User: The target is peptide methionine sulfoxide reductase MsrA from Sphingobacterium: MKNRLHHFLTLVLGLTVFAACGQPAQGSKDSGQLSVSVQELPERAAGAIDTAIFGAGCFWCVEAQFASLKGVKSVVSGYSGGKKANPTYSQVSSGRSGHAEVIQVLYDTAAISYDELLEAFFLSHDPTQLDRQGNDIGPQYRSIIFAHSKDQYNKSLYYIDKLNAADVYKSKIVTAVEPFKAFYKAEDYHQEYYAKNGQEAYCVYVIKPKMEKFQKVFKDKLK

The starting minibinder is: DEEKDEKALNLSAKLYMYLKGGDKKEAKKVKKKLEKALKKAKFKKLGNAEEIRKEIQAVIDKVDQ

This is the structural model for those sequences.
């Protein structure tokens, strides 16, 4: 973890830092204990395939970025964090559902680590923008990690703390880290958006440059 | 500026998705937002402004088909 983090900090210091109005990723109270919901999480993944869930703005670009990584078996666009089961895209897009746009990443733990997924996560977006990502305004576009284990939860907080301490961004990271509860797959026409619509102007002029930047940083880890 | 260009492209993509999903009510709302964003977008730095505008207009025209 420490050597992994030092390598990652070297990579991110060469990147543009975005200003945002933000708060610390965790509270400042010194209770010293995990929340009850976090305490109910398993210590770590039970098997060779693990699941990670990330919200990093619009899931079209984030899906494509993570699908390009070695060791990632599947990436599915969906919704998580709200109370309503099986929400529609319209319900989530209202900003009132409590759901975030997220990706569900199934990965082979022998081929790619959760640490590497966290590095990809923080490079995929600006984690200092509260309830938005660029032109995508609303809490459905928030930076968020849904942890499936105490290991994921603790690693996520550790990365946030060290990135903040290294002053990588102009503002503090506002990424929420919450225990996983439920994931709802988005409508079929959202899945593989970039792969299926690569010639559309949004893909050519917005997604493709973000993909090229991401792939340049992770060139040794691409499929 | 580049932010205004990206906003118009983003709204066009969302309109296309609402049309594919058959959500005509949301498509009409996004169409109105997109038409306003197009007035502000110039696409100068992208190099293909005419082609981009044609693509976006084609999506707009589908709202009432």
């Amino acid at each position: 973890m420490k050597n992994r983090l030092h390598h990652f900090l070297t990579l991110v210091l060469g990147l543009t830092v975005f200003a945002a109005c933000g708060q610390p990723a965790q509270g400042s109270k010194d209770s010293g204990q995990l929340s009850v919901s976090v305490q109910e999480l398993p210590e770590r993944a039970a098997g060779a395939i693990d699941t990670a869930i990330f919200g990093a703005g619009c899931f079209w670009c984030v899906e494509a970025q993570f699908a390009s990584l070695k060791g990632v078996k599947s990436v599915v666009s969906g919704y998580s964090g709200g109370k309503k089961a099986n929400p529609t895209y319209s319900q989530v897009s209202s900003g009132r559902s409590g759901h975030a746009e997220v990706i569900q990443v199934l990965y082979d733990t022998a081929a790619i680590s959760y640490d590497e997924l966290l590095e990809a996560f923080f490079l995929s977006h600006d984690p200092t923008q509260l309830d938005r990502q660029g032109n995508d305004i609303g809490p459905q576009y928030r930076s968020i990690i849904f942890a499936h284990s105490k290991d994921q939860y603790n690693k996520s907080l550790y990365y946030i703390d060290k990135l903040n301490a290294a002053d990588v961004y102009k503002s503090k990271i506002v990424t929420a880290v919450e225990p996983f509860k439920a994931f709802y797959k988005a409508e079929d026409y959202h899945q593989e958006y970039y792969a299926k619509n690569g010639q559309e102007a949004y893909c050519v002029y917005v997604i493709k440059p973000k993909m090229e930047k991401f792939q340049k940083v992770f060139k040794d880890k691409l499929k | 500026d580049e932010e205004k260009d990206e906003k118009a492209l983003n709204l066009s993509a969302k309109l296309y998705m609402y049309l594919k999903g058959g959500d005509k009510k949301e498509a009409k709302k996004v169409k109105k937002k997109l038409e306003k964003a197009l007035k502000k977008a110039k696409f100068k730095k992208l190099g293909n402004a005419e082609e981009i505008r044609k693509e976006i207009q084609a999506v707009i025209d589908k709202v009432d088909q």

All structures and binding outcomes here are computed predictions, not measurements.

What happens with phenylalanine in place of the binder's Tyr18, asparagine in place of Gly47 and valine in place of Ile52?

Model: Tyr18, in helix 1, rests against the target's Tyr89 and Ser90 and hydrogen-bonds to Ser93. Loop residue Gly47 has no lasting contact, and Ile52, in helix 3, meets target Tyr205. The modelled interface improves, and all three swaps carry forward. Phe18 keeps the same neighbours without the hydrogen bond, Asn47 grazes Tyr205, and Val52 meets target Ala201. The hydroxyl seems dispensable, but no single swap can be credited.

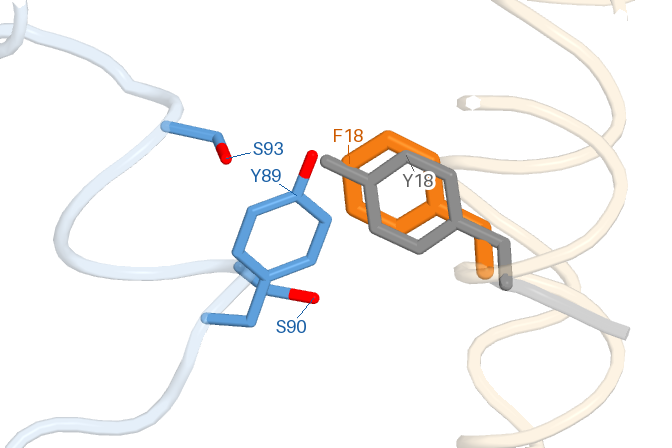
Phenylalanine (orange) in place of Tyr18 (gray), with target Tyr89, Ser90 and Ser93 (blue). The close-ups each come from a single predicted structure, whose polar contacts are dashed; the text counts only contacts that most of the models share.

User: What about glutamate in place of Lys39?

Model: Lys39 sits in helix 2, making no regular contact with the target. The score is essentially unchanged, so the swap is dropped. Glutamate also stays clear of the interface, probably explaining why reversing the charge matters little.

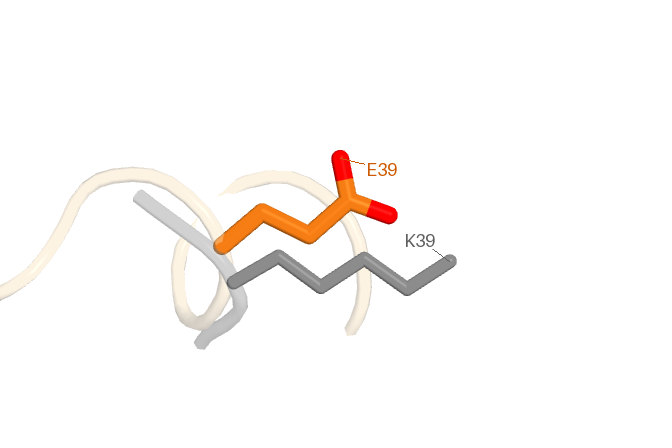
Glutamate in place of Lys39, with no target residue near enough to draw.

User: And proline in place of Lys7?

Model: Lys7, in helix 1, lies against target Asn135. The swap is predicted to destabilize the complex greatly. Proline still reaches Asn135, so the likely trouble is the backbone: lacking an amide hydrogen, proline can disrupt the helix that supplies most of the interface.

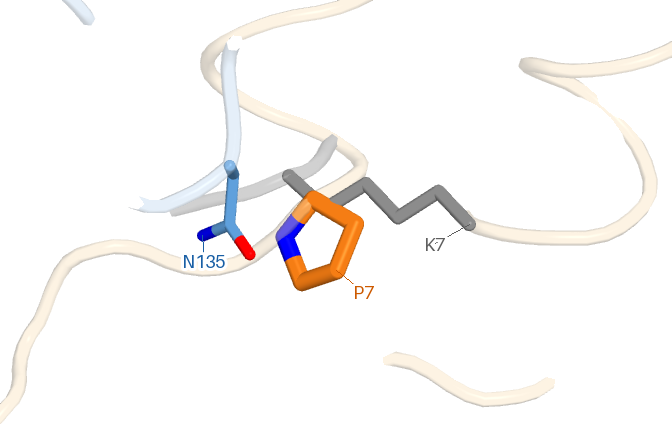
Proline in place of Lys7, with target Asn135.

User: How about asparagine in place of Glu6 and phenylalanine in place of Met17?

Model: Both are in helix 1. Glu6 touches target Val206, while Met17 nestles among the target's Trp60, Tyr189, His190 and Tyr193. The predicted loss is large, and no reliable binding arrangement emerges. A rigid ring may not fit where flexible methionine does, though the swap at position 6 could contribute.

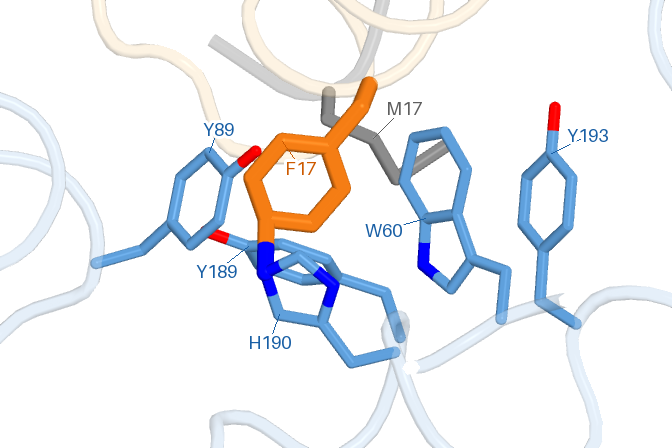
Phenylalanine in place of Met17, with target Trp60, Tyr89, Tyr189, His190 and Tyr193.

User: What does phenylalanine in place of Leu9 do?

Model: Leu9, in helix 1, covers the target's Ala201, Tyr202 and Val206. By the score, this is inferior to the best design so far. The ring keeps those partners and adds Tyr205, but binder Asn10 loses its hydrogen bond to Tyr202, and binder Val52 leaves Ala201. The extra bulk seems to displace neighbouring contacts.

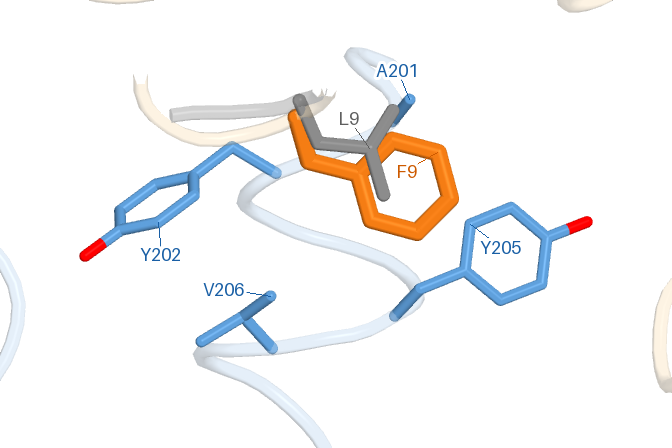
Phenylalanine in place of Leu9, with target Ala201, Tyr202, Tyr205 and Val206.

User: And tyrosine in place of Glu6, threonine in place of Leu9 and tyrosine in place of Glu26?

Model: Glu6 and Leu9 share the target patch around Val206, and Glu26, in helix 2, brushes target Ser90. The modelled interface deteriorates sharply, leaving the binder's placement uncertain. Small, polar threonine may cover the patch poorly, but its effect cannot be separated from that of the tyrosines.

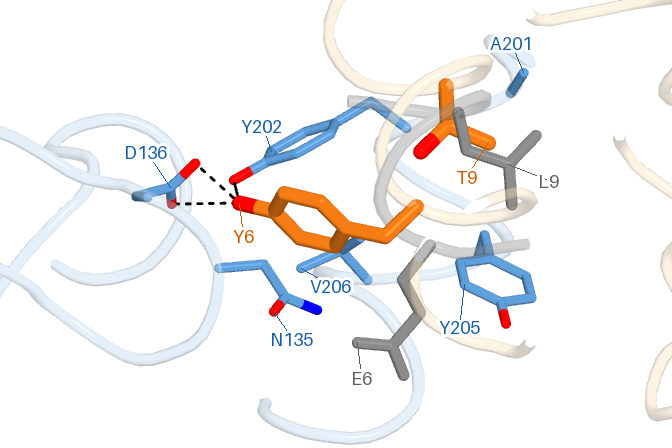
Threonine in place of Leu9 and tyrosine in place of Glu6, with target Asn135, Asp136, Ala201, Tyr202, Tyr205 and Val206.

User: What about valine in place of Leu9, glutamine in place of Asp23 and methionine in place of Asn48?

Model: Leu9 covers that same patch, while loop residues Asp23 and Asn48 hydrogen-bond to target Ser90 and Tyr205, respectively. This design is far inferior by the score, with no dependable structure to read contacts from. Shorter reach at position 9 and disrupted loop hydrogen bonds are both plausible causes.

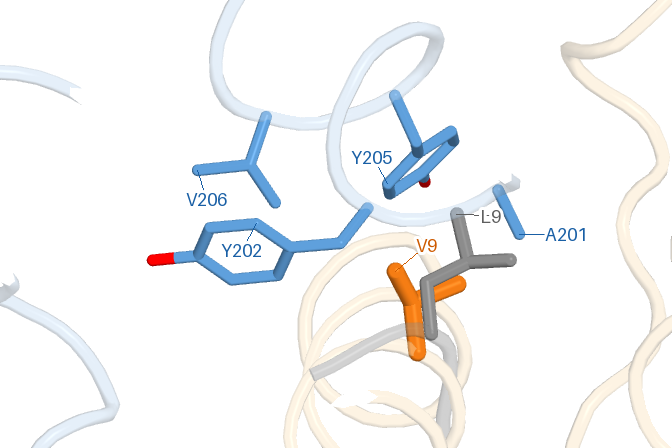
Valine in place of Leu9, with target Ala201, Tyr202, Tyr205 and Val206.

User: How do tyrosine in place of Val30 and glutamate in place of Lys32 fare?

Model: Neither of these helix 2 residues consistently touches the target. The pair brings a predicted gain and joins the best design so far. The new side chains also stay off the interface, although binder Lys14 now leans on target Trp60. The effect may be indirect, as the contacts do not clearly explain it.

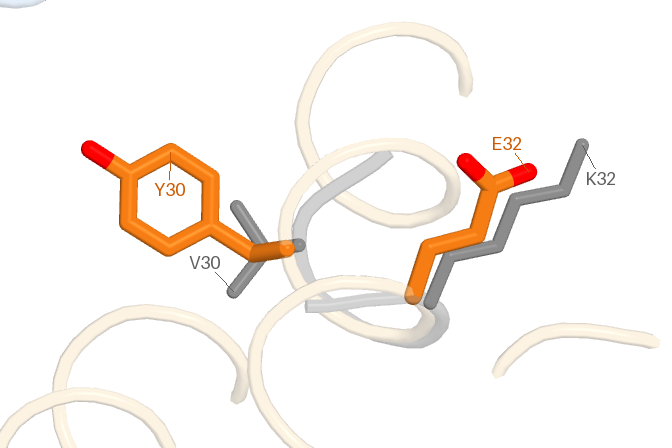
Tyrosine in place of Val30 and glutamate in place of Lys32, with no target residue near enough to draw.

User: And aspartate in place of Met17?

Model: Met17 occupies the aromatic pocket around target Trp60. A large predicted loss follows. Aspartate touches the target's Trp60 and Tyr189 and hydrogen-bonds to His190, but misses Tyr193. Binder Phe18 and Lys20 also lose contact with target Ser93 and Tyr189, respectively. The hydrogen bond probably cannot repay burying a charge and giving up nonpolar packing.

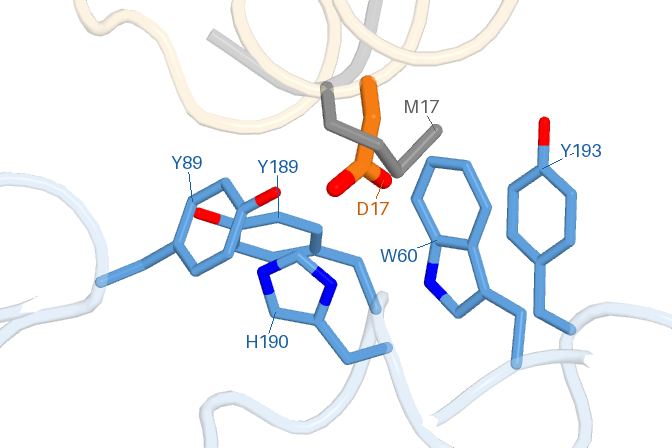
Aspartate in place of Met17, with target Trp60, Tyr89, Tyr189, His190 and Tyr193.

User: What about lysine in place of Tyr16?

Model: Tyr16, in helix 1, only skims target Glu200. The swap is predicted to stabilize the complex and is kept. Lysine forms a salt bridge with Glu200, suggesting that a positive charge suits this acidic neighbour better than an aromatic ring.

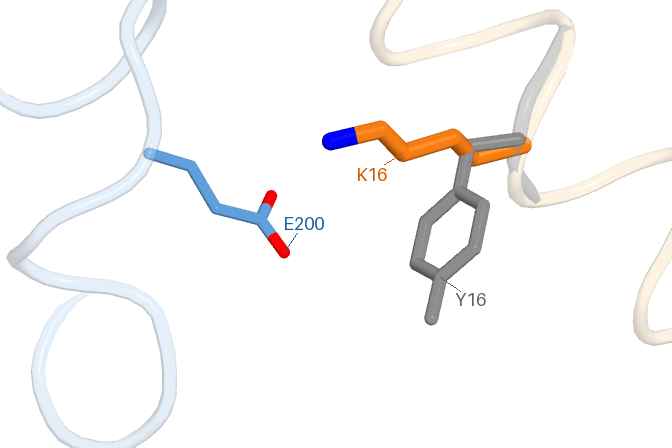
Lysine in place of Tyr16, with target Glu200.

User: What comes of glutamine in place of Glu6 and methionine in place of Glu26?

Model: Glu6 rests on target Val206, and Glu26 just reaches target Ser90. The design scores about level with the best design so far, so neither swap stays. Gln6 retains Val206, Met26 meets target Ser93, and binder Leu9 adds target Tyr205. These extra contacts apparently contribute little.

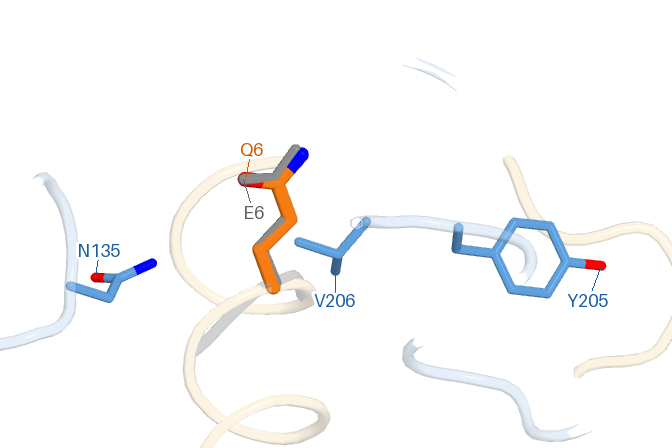
Glutamine in place of Glu6, with target Asn135, Tyr205 and Val206.

User: And alanine in place of Lys14?

Model: Lys14, in helix 1, lies along the target's Trp60, forms a salt bridge with Asp136 and hydrogen-bonds to Tyr141. The modelled interface deteriorates severely. Alanine merely grazes target Tyr89, and binder Leu9 loses target Tyr202. Binder Glu6 gains packing and a hydrogen bond with target Asn135, but that seems unable to replace lysine's charge and reach.

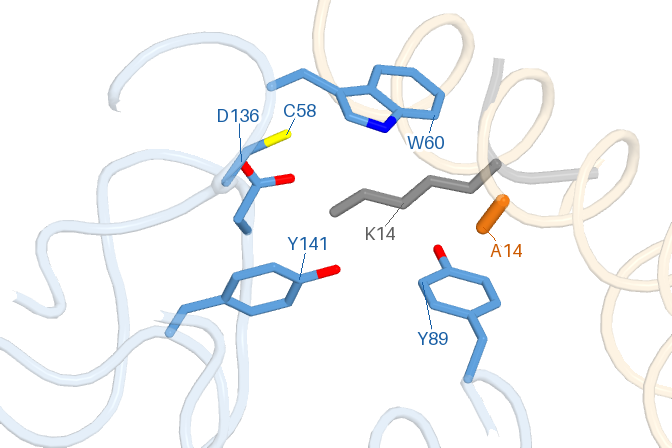
Alanine in place of Lys14, with target Cys58, Trp60, Tyr89, Asp136 and Tyr141.

User: How about phenylalanine in place of Leu9 together with glycine in place of Ala13?

Model: Leu9 covers the target's Ala201, Tyr202 and Val206, and Ala13, a helical turn along, tucks against its Trp60 and Tyr202. The pair is predicted to destabilize the complex heavily. Phe9 again adds target Tyr205, while Gly13 hardly reaches target Trp60 and Tyr193. Binder Lys14 loses Trp60, and binder Val52 loses Ala201. Phenylalanine alone costs less in an earlier design, so glycine probably adds harm by removing a snug methyl group and loosening the helix.

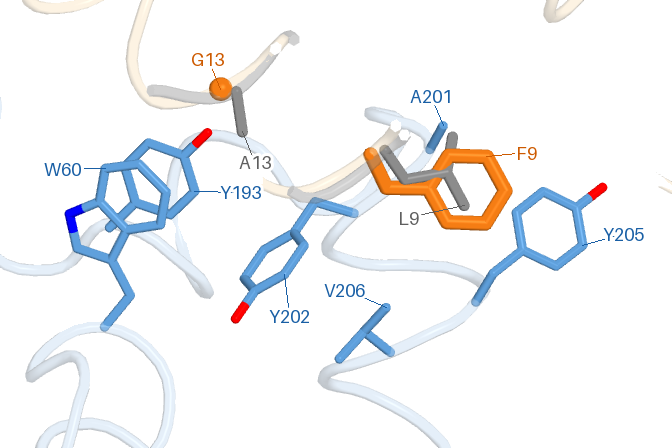
Phenylalanine in place of Leu9 and glycine in place of Ala13, with target Trp60, Tyr193, Ala201, Tyr202, Tyr205 and Val206.

User: What about isoleucine in place of Lys7, serine in place of Met17 and methionine in place of Glu55?

Model: Lys7 brushes target Asn135, Met17 fills the aromatic pocket, and Glu55, in helix 3, hydrogen-bonds to the backbone of target Ala201. The result is a steep predicted loss, and the binder cannot be placed with confidence. Serine likely leaves the pocket underfilled, though the other swaps may share the blame.

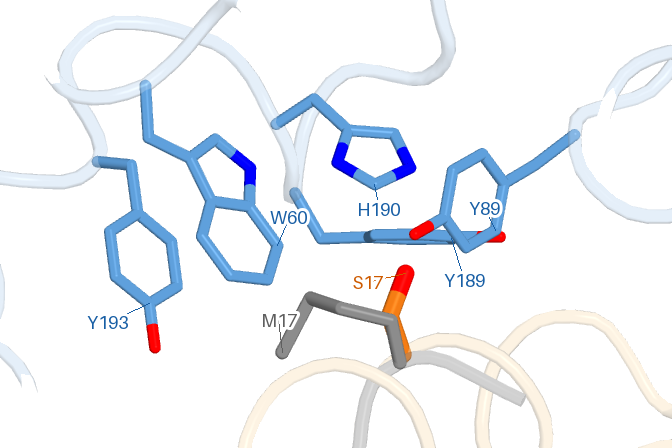
Serine in place of Met17, overlaid on the earlier design's pose, with target Trp60, Tyr89, Tyr189, His190 and Tyr193.

User: And histidine in place of Asn10, tryptophan in place of Phe18 and phenylalanine in place of Leu46?

Model: Asn10, in helix 1, hydrogen-bonds to target Asp136 and Tyr202. Phe18 covers target Tyr89, Ser90 and Ser93, and loop residue Leu46 meets target Tyr205. The design is inferior by the score. His10 keeps the Asp136 bond and touches target Cys58, Trp60 and Tyr202, but loses the Tyr202 bond. Trp18 gives up Ser93, while Phe46 retains Tyr205. Binder Leu9, Lys20 and Glu55 lose target Val206, Tyr189 and Ala201, respectively, so the larger side chains together may shift how the binder sits.

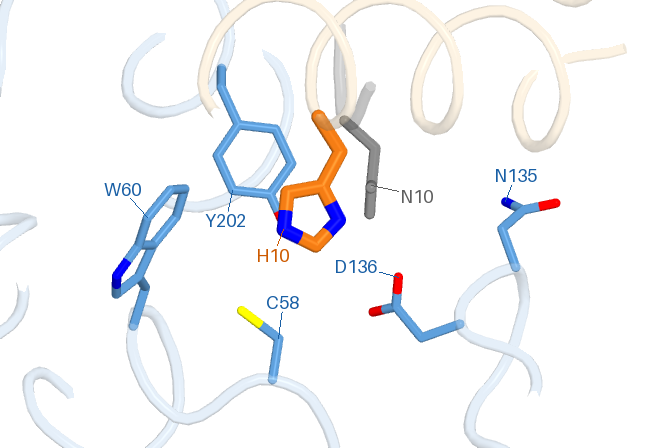
Histidine in place of Asn10, with target Cys58, Trp60, Asn135, Asp136 and Tyr202.

User: What does glutamine in place of Glu6 do alone?

Model: Glu6 lies against target Val206. The score hardly moves, and glutamate stays. Glutamine makes the same contact, so the charge seems unimportant. Binder Lys14 loses its packing against target Trp60, hinting that its polar contacts matter more.

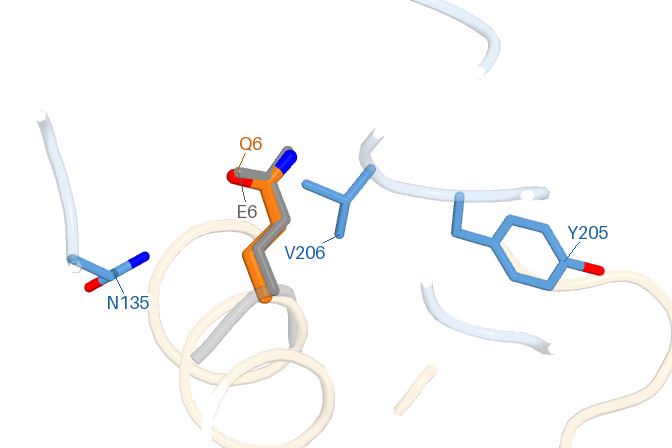
Glutamine in place of Glu6, with target Asn135, Tyr205 and Val206.

User: And methionine in place of Glu26 alone?

Model: Glu26 makes only glancing contact with target Ser90. There is no clear predicted gain or loss, so the swap is not kept. Methionine settles against target Ser93, a small polar residue that probably offers it little hydrophobic surface.

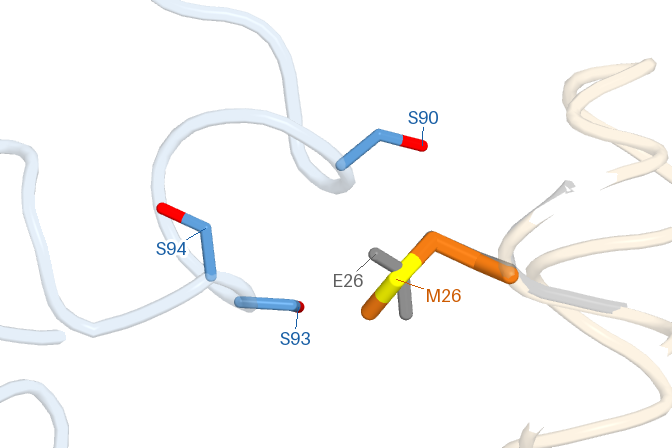
Methionine in place of Glu26, with target Ser90, Ser93 and Ser94.

User: Which design is best overall, and what does this target want?

Model: The best carries Phe18, Asn47, Val52, Tyr30, Glu32 and Lys16. It is far superior to the start by the score, and its interface is confidently predicted: DEEKDEKALNLSAKLKMFLKGGDKKEAKKYKEKLEKALKKAKFKKLNNAEEVRKEIQAVIDKVDQ

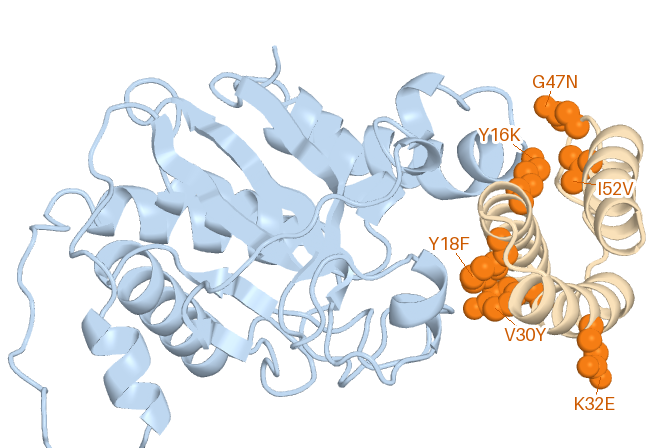
The final complex, with the target pale blue, the binder pale orange and the side chains that differ from the start as orange spheres.

The predictions favor an intact helix 1 carrying the interface. Its nonpolar side chains need the right size: leucine at 9, alanine at 13, flexible methionine at 17 in the aromatic pocket, and a ring at 18, where phenylalanine suffices. Its polar residues match target partners: Asn10 with Asp136 and Tyr202, Lys14 with Asp136 and Tyr141, and Lys16 with Glu200. Binder Leu46, Asn48, Val52 and Glu55 add support around target Tyr205 and Ala201.

The predictions argue against proline at 7, an aromatic ring at 9, trimming Lys14, a negative charge at 17, and probably glycine at 13. Extra contacts alone promise little, especially when added bulk costs an existing hydrogen bond.